# Exploring a minibinder for an HNH domain-containing protein

The target is an HNH domain-containing protein from candidate-phyla bacteria, possibly just one domain of it. The binding site combines a helix with neighbouring loops and strands, and a 70-residue minibinder meets it with helices 1 and 3.

Target sequence: MGTITENMIFSSETINTVWYKGHVARGYNPEYVRSDRYGSLMERKEYGNRKSKYGWEIDHIIPLSVGGLNTMSNIQPLQWENNAAKSDKTR

Starting binder: MSEEAARRVARSLLRDLGIEPADAAEFERRFDEQFRDFVERSGGRVTEEAYAAFLFDLLDRFLAELAASR

Here is the predicted structure of the unmutated complex.
Amino acid sequence: MGTITENMIFSSETINTVWYKGHVARGYNPEYVRSDRYGSLMERKEYGNRKSKYGWEIDHIIPLSVGGLNTMSNIQPLQWENNAAKSDKTR
Amino acid sequence: MSEEAARRVARSLLRDLGIEPADAAEFERRFDEQFRDFVERSGGRVTEEAYAAFLFDLLDRFLAELAASR
């Protein structure tokens, strides 16, 4: 069905920790709202929610399928539409 | 955040990243060596965000050493 990243289930601890890799967005409280590296807003509570414009997921910057490492420097929070577009490119 | 909570987060990350048990044990030893100094540098109060930064740095350095030793 998908890559290892598409099938991974992250604990709440990991999700909460990865949240802090999100960028602080001007005018928002960074405990609740941050932006991904493309500038798209994410709401902390909407992790994994593809029905929300502000839903977000954990992504490997360099995909595992093409040799990316499973390290904290290689993972990031991404708004779900941006994550979906990135996965499509790397196939 | 408490030391117990901090350790729970670290263990969860190691598990989610698929770190082998022997390597996870070594990481925890390094965590024990550095966590007290980190708490002192933070003034005795550790925010969730400060801890995330500490953990990211420690884990990335550990994993780089592991990759170099293979």

Nothing here is measured; every structure and outcome is a prediction. Each round mutates the running best, initially the starting binder, and is compared with it.

## Round 1: E49->R

Q: Binder E49, in helix 3, rests on target Y20 and forms a salt bridge with target R34, near acidic E31. What does arginine do here?

A: Computed binding goes down sharply, and no reliable pose emerges. In this sequence context, trading the salt bridge for charge repulsion may be costly.

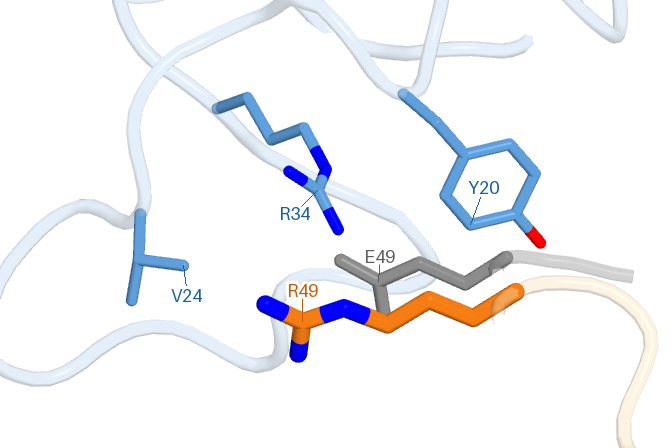
E49->R beside target Y20, V24 and R34, with the old side chain gray, the new one orange and target residues blue. Only one of the repeated predictions is pictured each time, with dashes for its possible hydrogen bonds; some don't hold up in repeat predictions, and the text doesn't count them.

## Round 2: F56->Y

Q: Binder F56, in helix 3, packs against target T17, K21 and M72. How does adding a hydroxyl fare?

A: The variant is far less likely to bind, by the model, which cannot place it confidently. This contact may need a closely fitting, nonpolar ring.

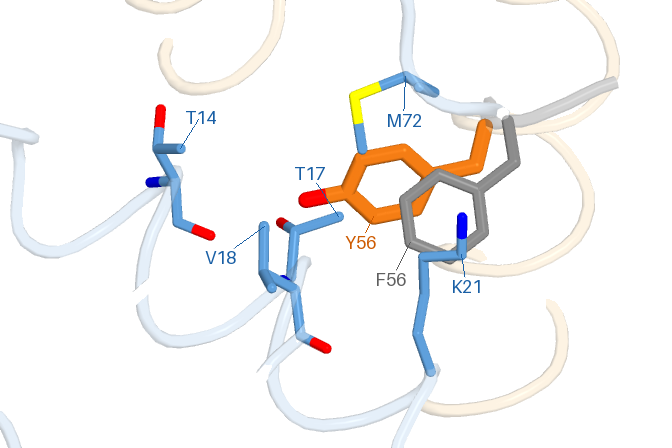
F56->Y, laid onto the earlier pose, with target T17, K21 and M72.

## Round 3: L63->Q

Q: Binder L63, in helix 3, leans on target T71. What happens with polar glutamine?

A: Predicted affinity increases, giving a new running best. Q63 keeps the T71 contact and hydrogen-bonds to the backbone of target N70 and M72, while binder D60 lets go of M72. An amide probably suits this loop because it can pair with exposed backbone, which leucine cannot.

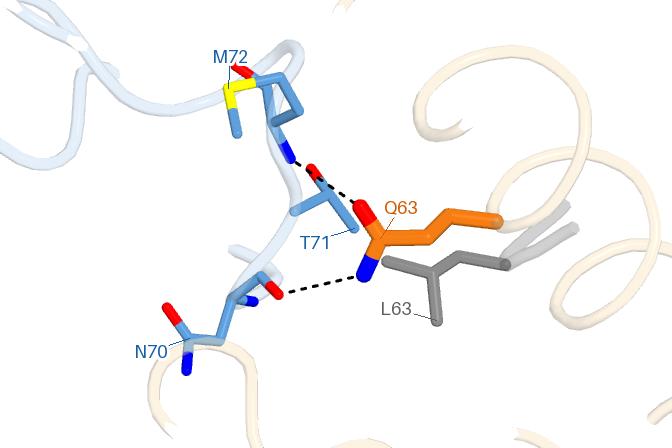
L63->Q with target N70, T71 and M72.

## Round 4: A52->V

Q: Binder A52, in helix 3, sits against target Y20. What comes of a larger, branched side chain?

A: It ranks lower and is dropped. V52 touches target T17 and Y20, but binder F56 loses its Y20 contact, suggesting that the extra bulk disturbs nearby packing.

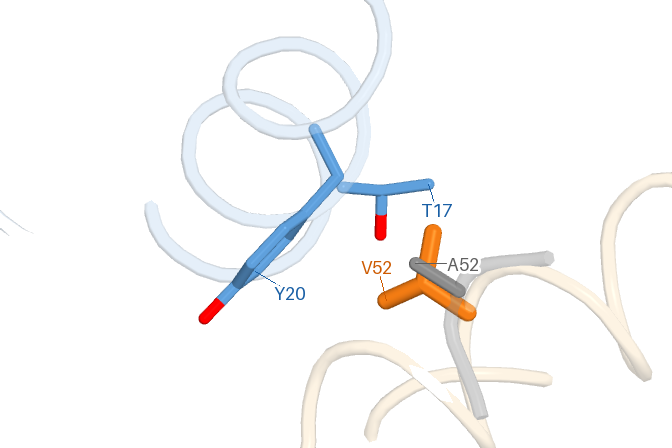
A52->V with target T17 and Y20.

## Round 5: V9->I and A67->E

Q: Binder V9, in helix 1, touches target E13, while A67, in helix 3, has no lasting contact. How does the pair fare?

A: Computed binding goes up, and both mutations carry forward. I9 stays on target E13, E67 reaches target L69, and binder L17 gains target M72. Broader packing may help, though neither mutation can be credited alone.

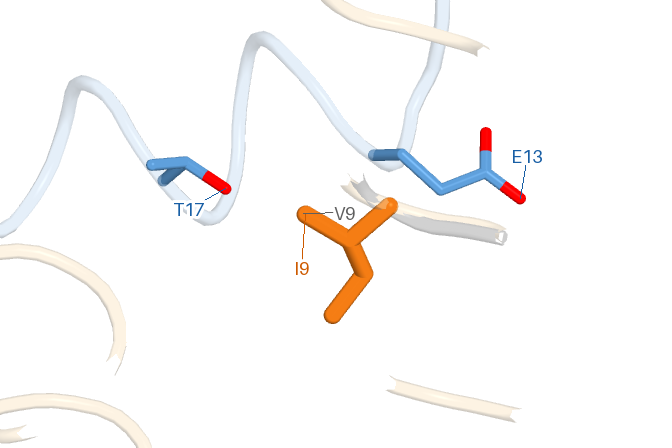
V9->I with target E13 and T17.

## Round 6: E48->Q and E49->N

Q: In helix 3, binder E48 hydrogen-bonds to target Y20 and pairs with R44, while E49 pairs with target R34. What if both become neutral amides?

A: Predicted affinity decreases steeply, and the binder docks differently. Q48 only grazes target I62 and V66 through L69, while N49 hydrogen-bonds to target T71. The lost salt bridges probably helped orient the binder.

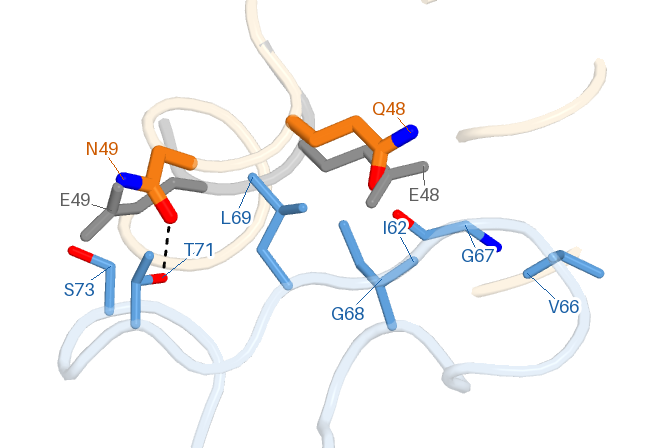
E48->Q and E49->N, with the old binder laid onto the new pose, near target I62, V66, L69 and T71.

## Round 7: S12->R, E49->K, F56->Y and E67->Q

Q: Binder S12, in helix 1, hydrogen-bonds to target E13. E49 pairs with target R34, F56 covers target T17, Y20, K21 and M72, and E67 touches target L69. What follows from changing them together?

A: The variant ranks far lower, without a dependable pose. F56->Y was damaging alone and may be enough to explain this.

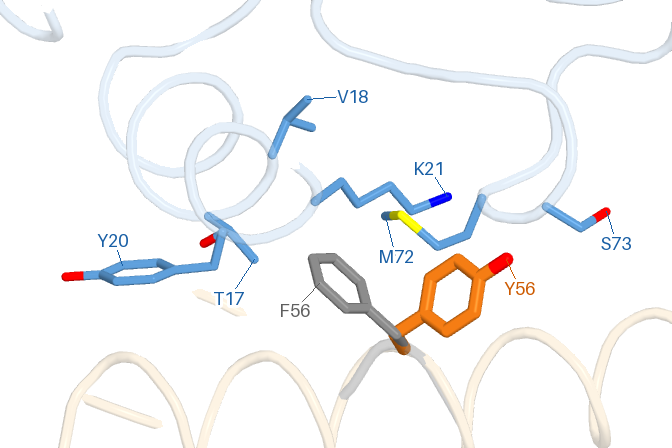
F56->Y, laid onto the earlier pose, with target T17, Y20, K21 and M72.

## Round 8: R36->P

Q: Binder R36, in helix 2, makes no sustained target contact. What does proline do there?

A: Computed binding holds about level, and the running best stands. Proline often disrupts helices, but P36 also stays off the target, which may explain the indifference.

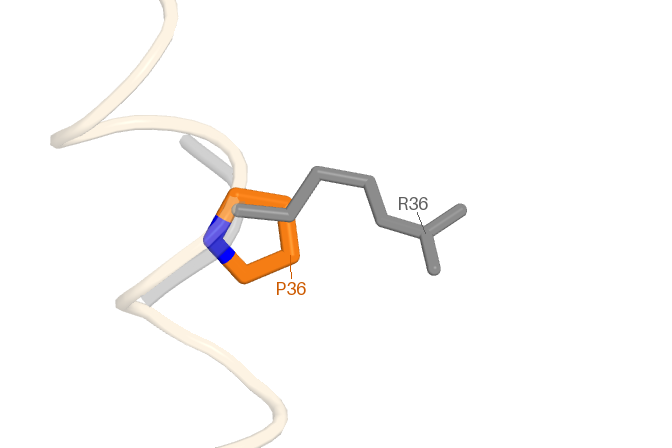
R36->P, with no target residue close enough to draw.

## Round 9: L13->N

Q: Binder L13, in helix 1, packs on target T14, T17 and M72. How does a small amide compare?

A: It ranks about the same and is not kept. N13 loses target M72 but still touches both threonines and hydrogen-bonds to T17, perhaps offsetting the lost packing.

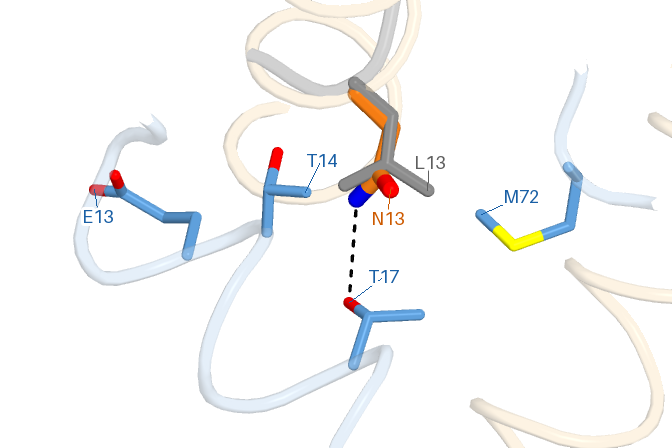
L13->N with target T14, T17 and M72.

## Round 10: L13->I, E49->R, A53->L and L59->Y

Q: Binder L13 touches target T14, T17 and M72. In helix 3, E49 meets target Y20 and R34, A53 has no regular partner, and L59 touches target M72. What is their combined effect?

A: The set is expected to enhance affinity and becomes the running best. I13 and Y59 keep the old contacts, L53 adds none, and R49 rests on target Y20 near like-charged R34. Binder Q63 loses its bond to target N70. These contacts do not explain the gain, but E49->R, harmful alone earlier, is evidently tolerated in this company.

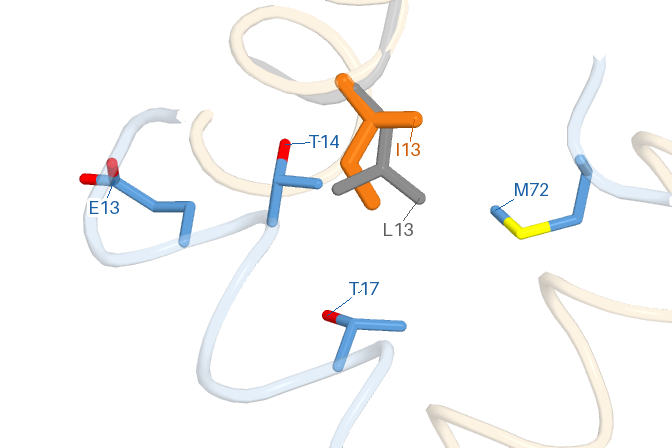
L13->I with target T14, T17 and M72.

## Round 11: I13->K

Q: Binder I13 nestles against target T14, T17 and M72. What about lysine?

A: Predicted affinity decreases greatly, and the docking becomes uncertain. Since neutral asparagine was tolerated, the likely problem is burying a long, charged side chain.

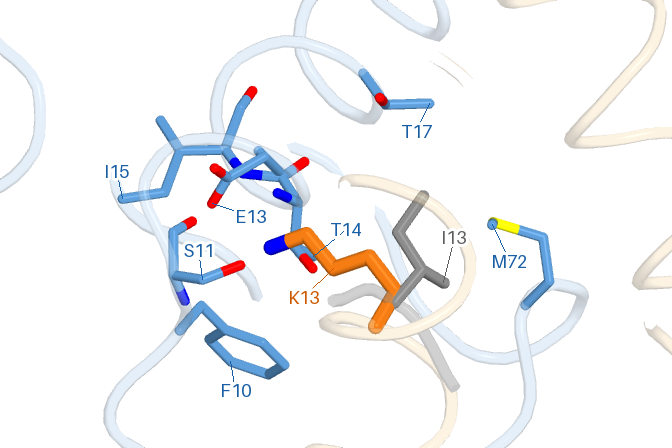
I13->K, laid onto the earlier pose, with target T14, T17 and M72.

## Round 12: F56->L

Q: Binder F56 spans target T17, Y20, K21 and M72. How does nonpolar leucine compare?

A: By the model, this variant is much less likely to bind, and no convincing pose appears. Taken with tyrosine, this suggests that phenylalanine's shape matters as well as its hydrophobicity.

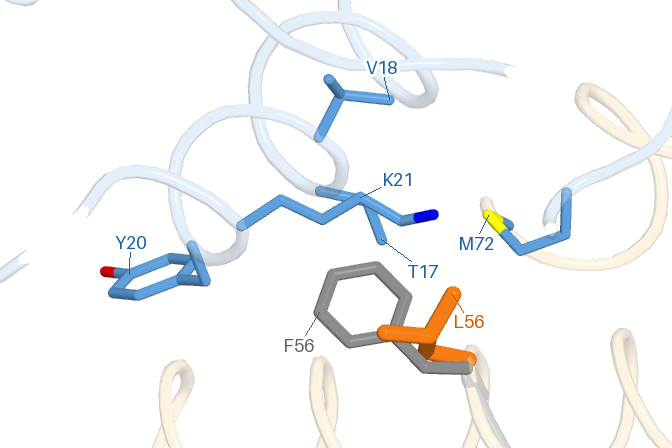
F56->L, laid onto the earlier pose, with target T17, Y20, K21 and M72.

## Round 13: R8->A, I9->V, E48->D and Q63->W

Q: In helix 1, binder R8 forms a salt bridge with target E13, which I9 also touches. E48 holds target Y20 and R44, and Q63 bonds to target M72's backbone. How do these replacements fare?

A: Computed binding goes down heavily. V9 still touches target E13, but A8 loses it, D48 merely brushes target Y20, and W63 packs on target L69 and T71 without the hydrogen bond. The combined loss of polar contacts is a plausible cause.

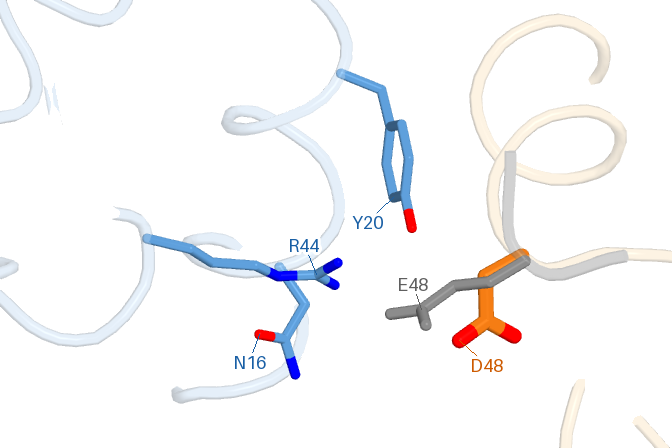
E48->D with target N16, Y20 and R44.

## Round 14: S12->A

Q: Binder S12 hydrogen-bonds to target E13. What happens without its hydroxyl?

A: Predicted affinity barely moves, so the running best stays. A12 still packs on target E13, and the hydrogen bond appears dispensable.

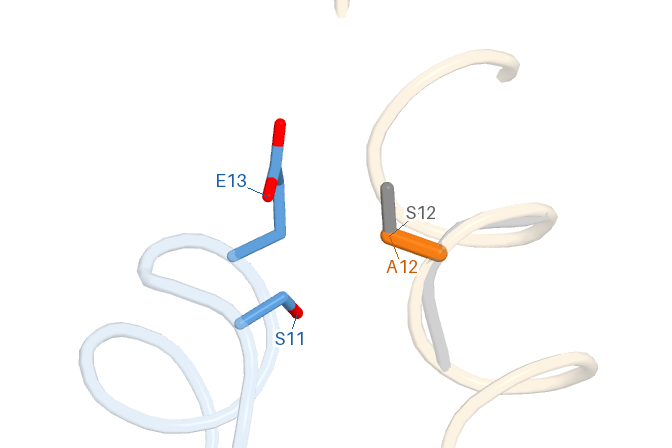
S12->A with target S11 and E13.

## Round 15: S12->T, I13->V, D16->E and L17->F

Q: Along helix 1, binder S12 meets target E13, I13 meets target T14, T17 and M72, D16 hydrogen-bonds to target S11 and T14, and L17 lies on target N70 through M72. What does this reshaping bring?

A: The variant ranks much lower. E16 keeps its hydrogen bonds and F17 additionally reaches target F10, T14 and I75, but T12 loses its bond and V13 retains only target M72. Binder F56, Q63 and E67 also shed contacts, so the altered bulk may unsettle helix 3.

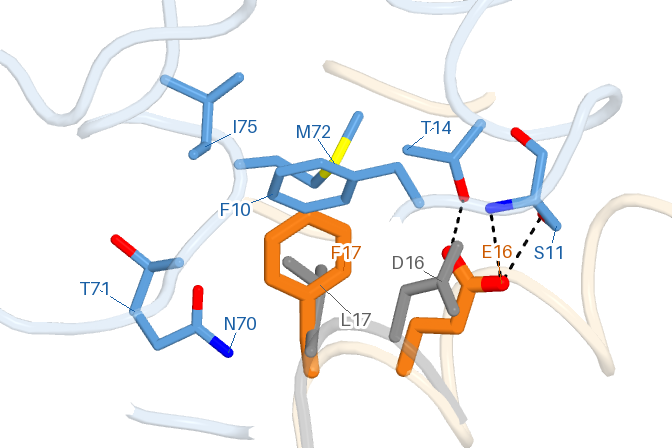
D16->E and L17->F with target F10, S11, T14, N70, M72 and I75.

## Round 16: E48->D

Q: Binder E48 hydrogen-bonds to target Y20 and forms a salt bridge with R44. What does shortening it alone do?

A: The mutation is expected to reduce affinity substantially. D48 still touches target Y20 but makes neither polar contact. The charge is unchanged, so reach is probably what counts.

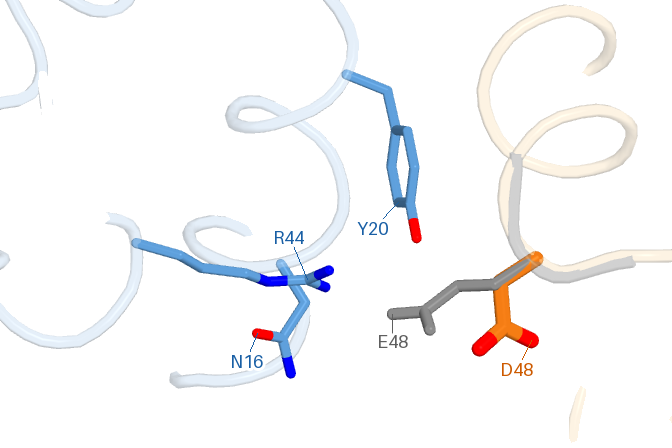
E48->D with target N16, Y20 and R44.

## Round 17: L55->R and D60->L

Q: In helix 3, binder L55 skims target T17, and D60 hydrogen-bonds to target S73's backbone. How does swapping their polarity play out?

A: Computed binding goes down a long way, leaving no trustworthy pose. A charge among the helices, the lost backbone bond, or both could be responsible.

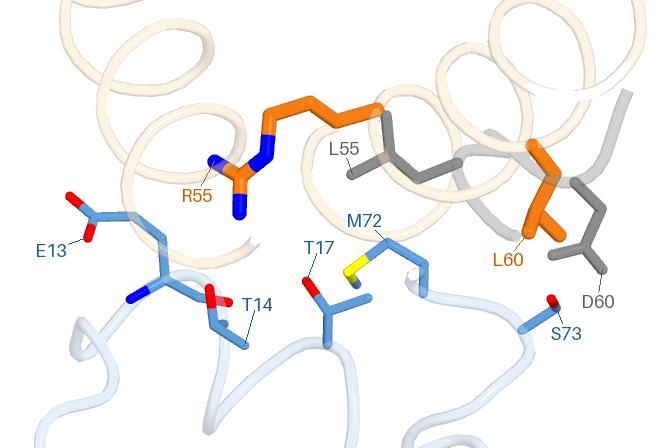
D60->L and L55->R with target T17, M72 and S73.

## The overall best design

The round 10 design ranks highest, far above the start, with a confidently predicted interface. It carries V9->I, L13->I, E49->R, A53->L, L59->Y, L63->Q and A67->E.

Final binder: MSEEAARRIARSILRDLGIEPADAAEFERRFDEQFRDFVERSGGRVTERAYALFLFDLYDRFQAELEASR

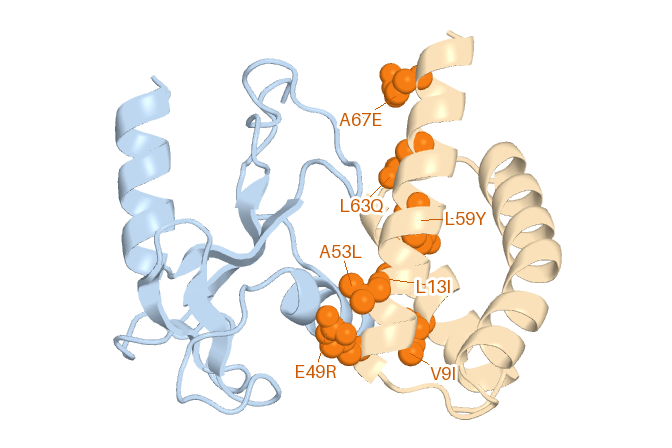
The final complex, with the target pale blue, the binder pale orange and side chains that differ from the start as orange spheres.

## What this target wants

At the centre, around target T17 and M72, the predictions favor phenylalanine at binder position 56, small alanine at 52 and an uncharged residue at 13. Binder L17 and Y59 complete the packing on target M72.

Around that centre, they favor polar groups that reach their partners: glutamate at 48 for target Y20 and R44, and glutamine at 63 for the loop backbone. Binder D16 and D60 supply further hydrogen bonds, though neither is tested alone. Positions 12 and 36 look more forgiving, and position 49 depends on context.

The predictions argue against tyrosine or leucine at 56, valine at 52, lysine at 13 and the shorter acid at 48.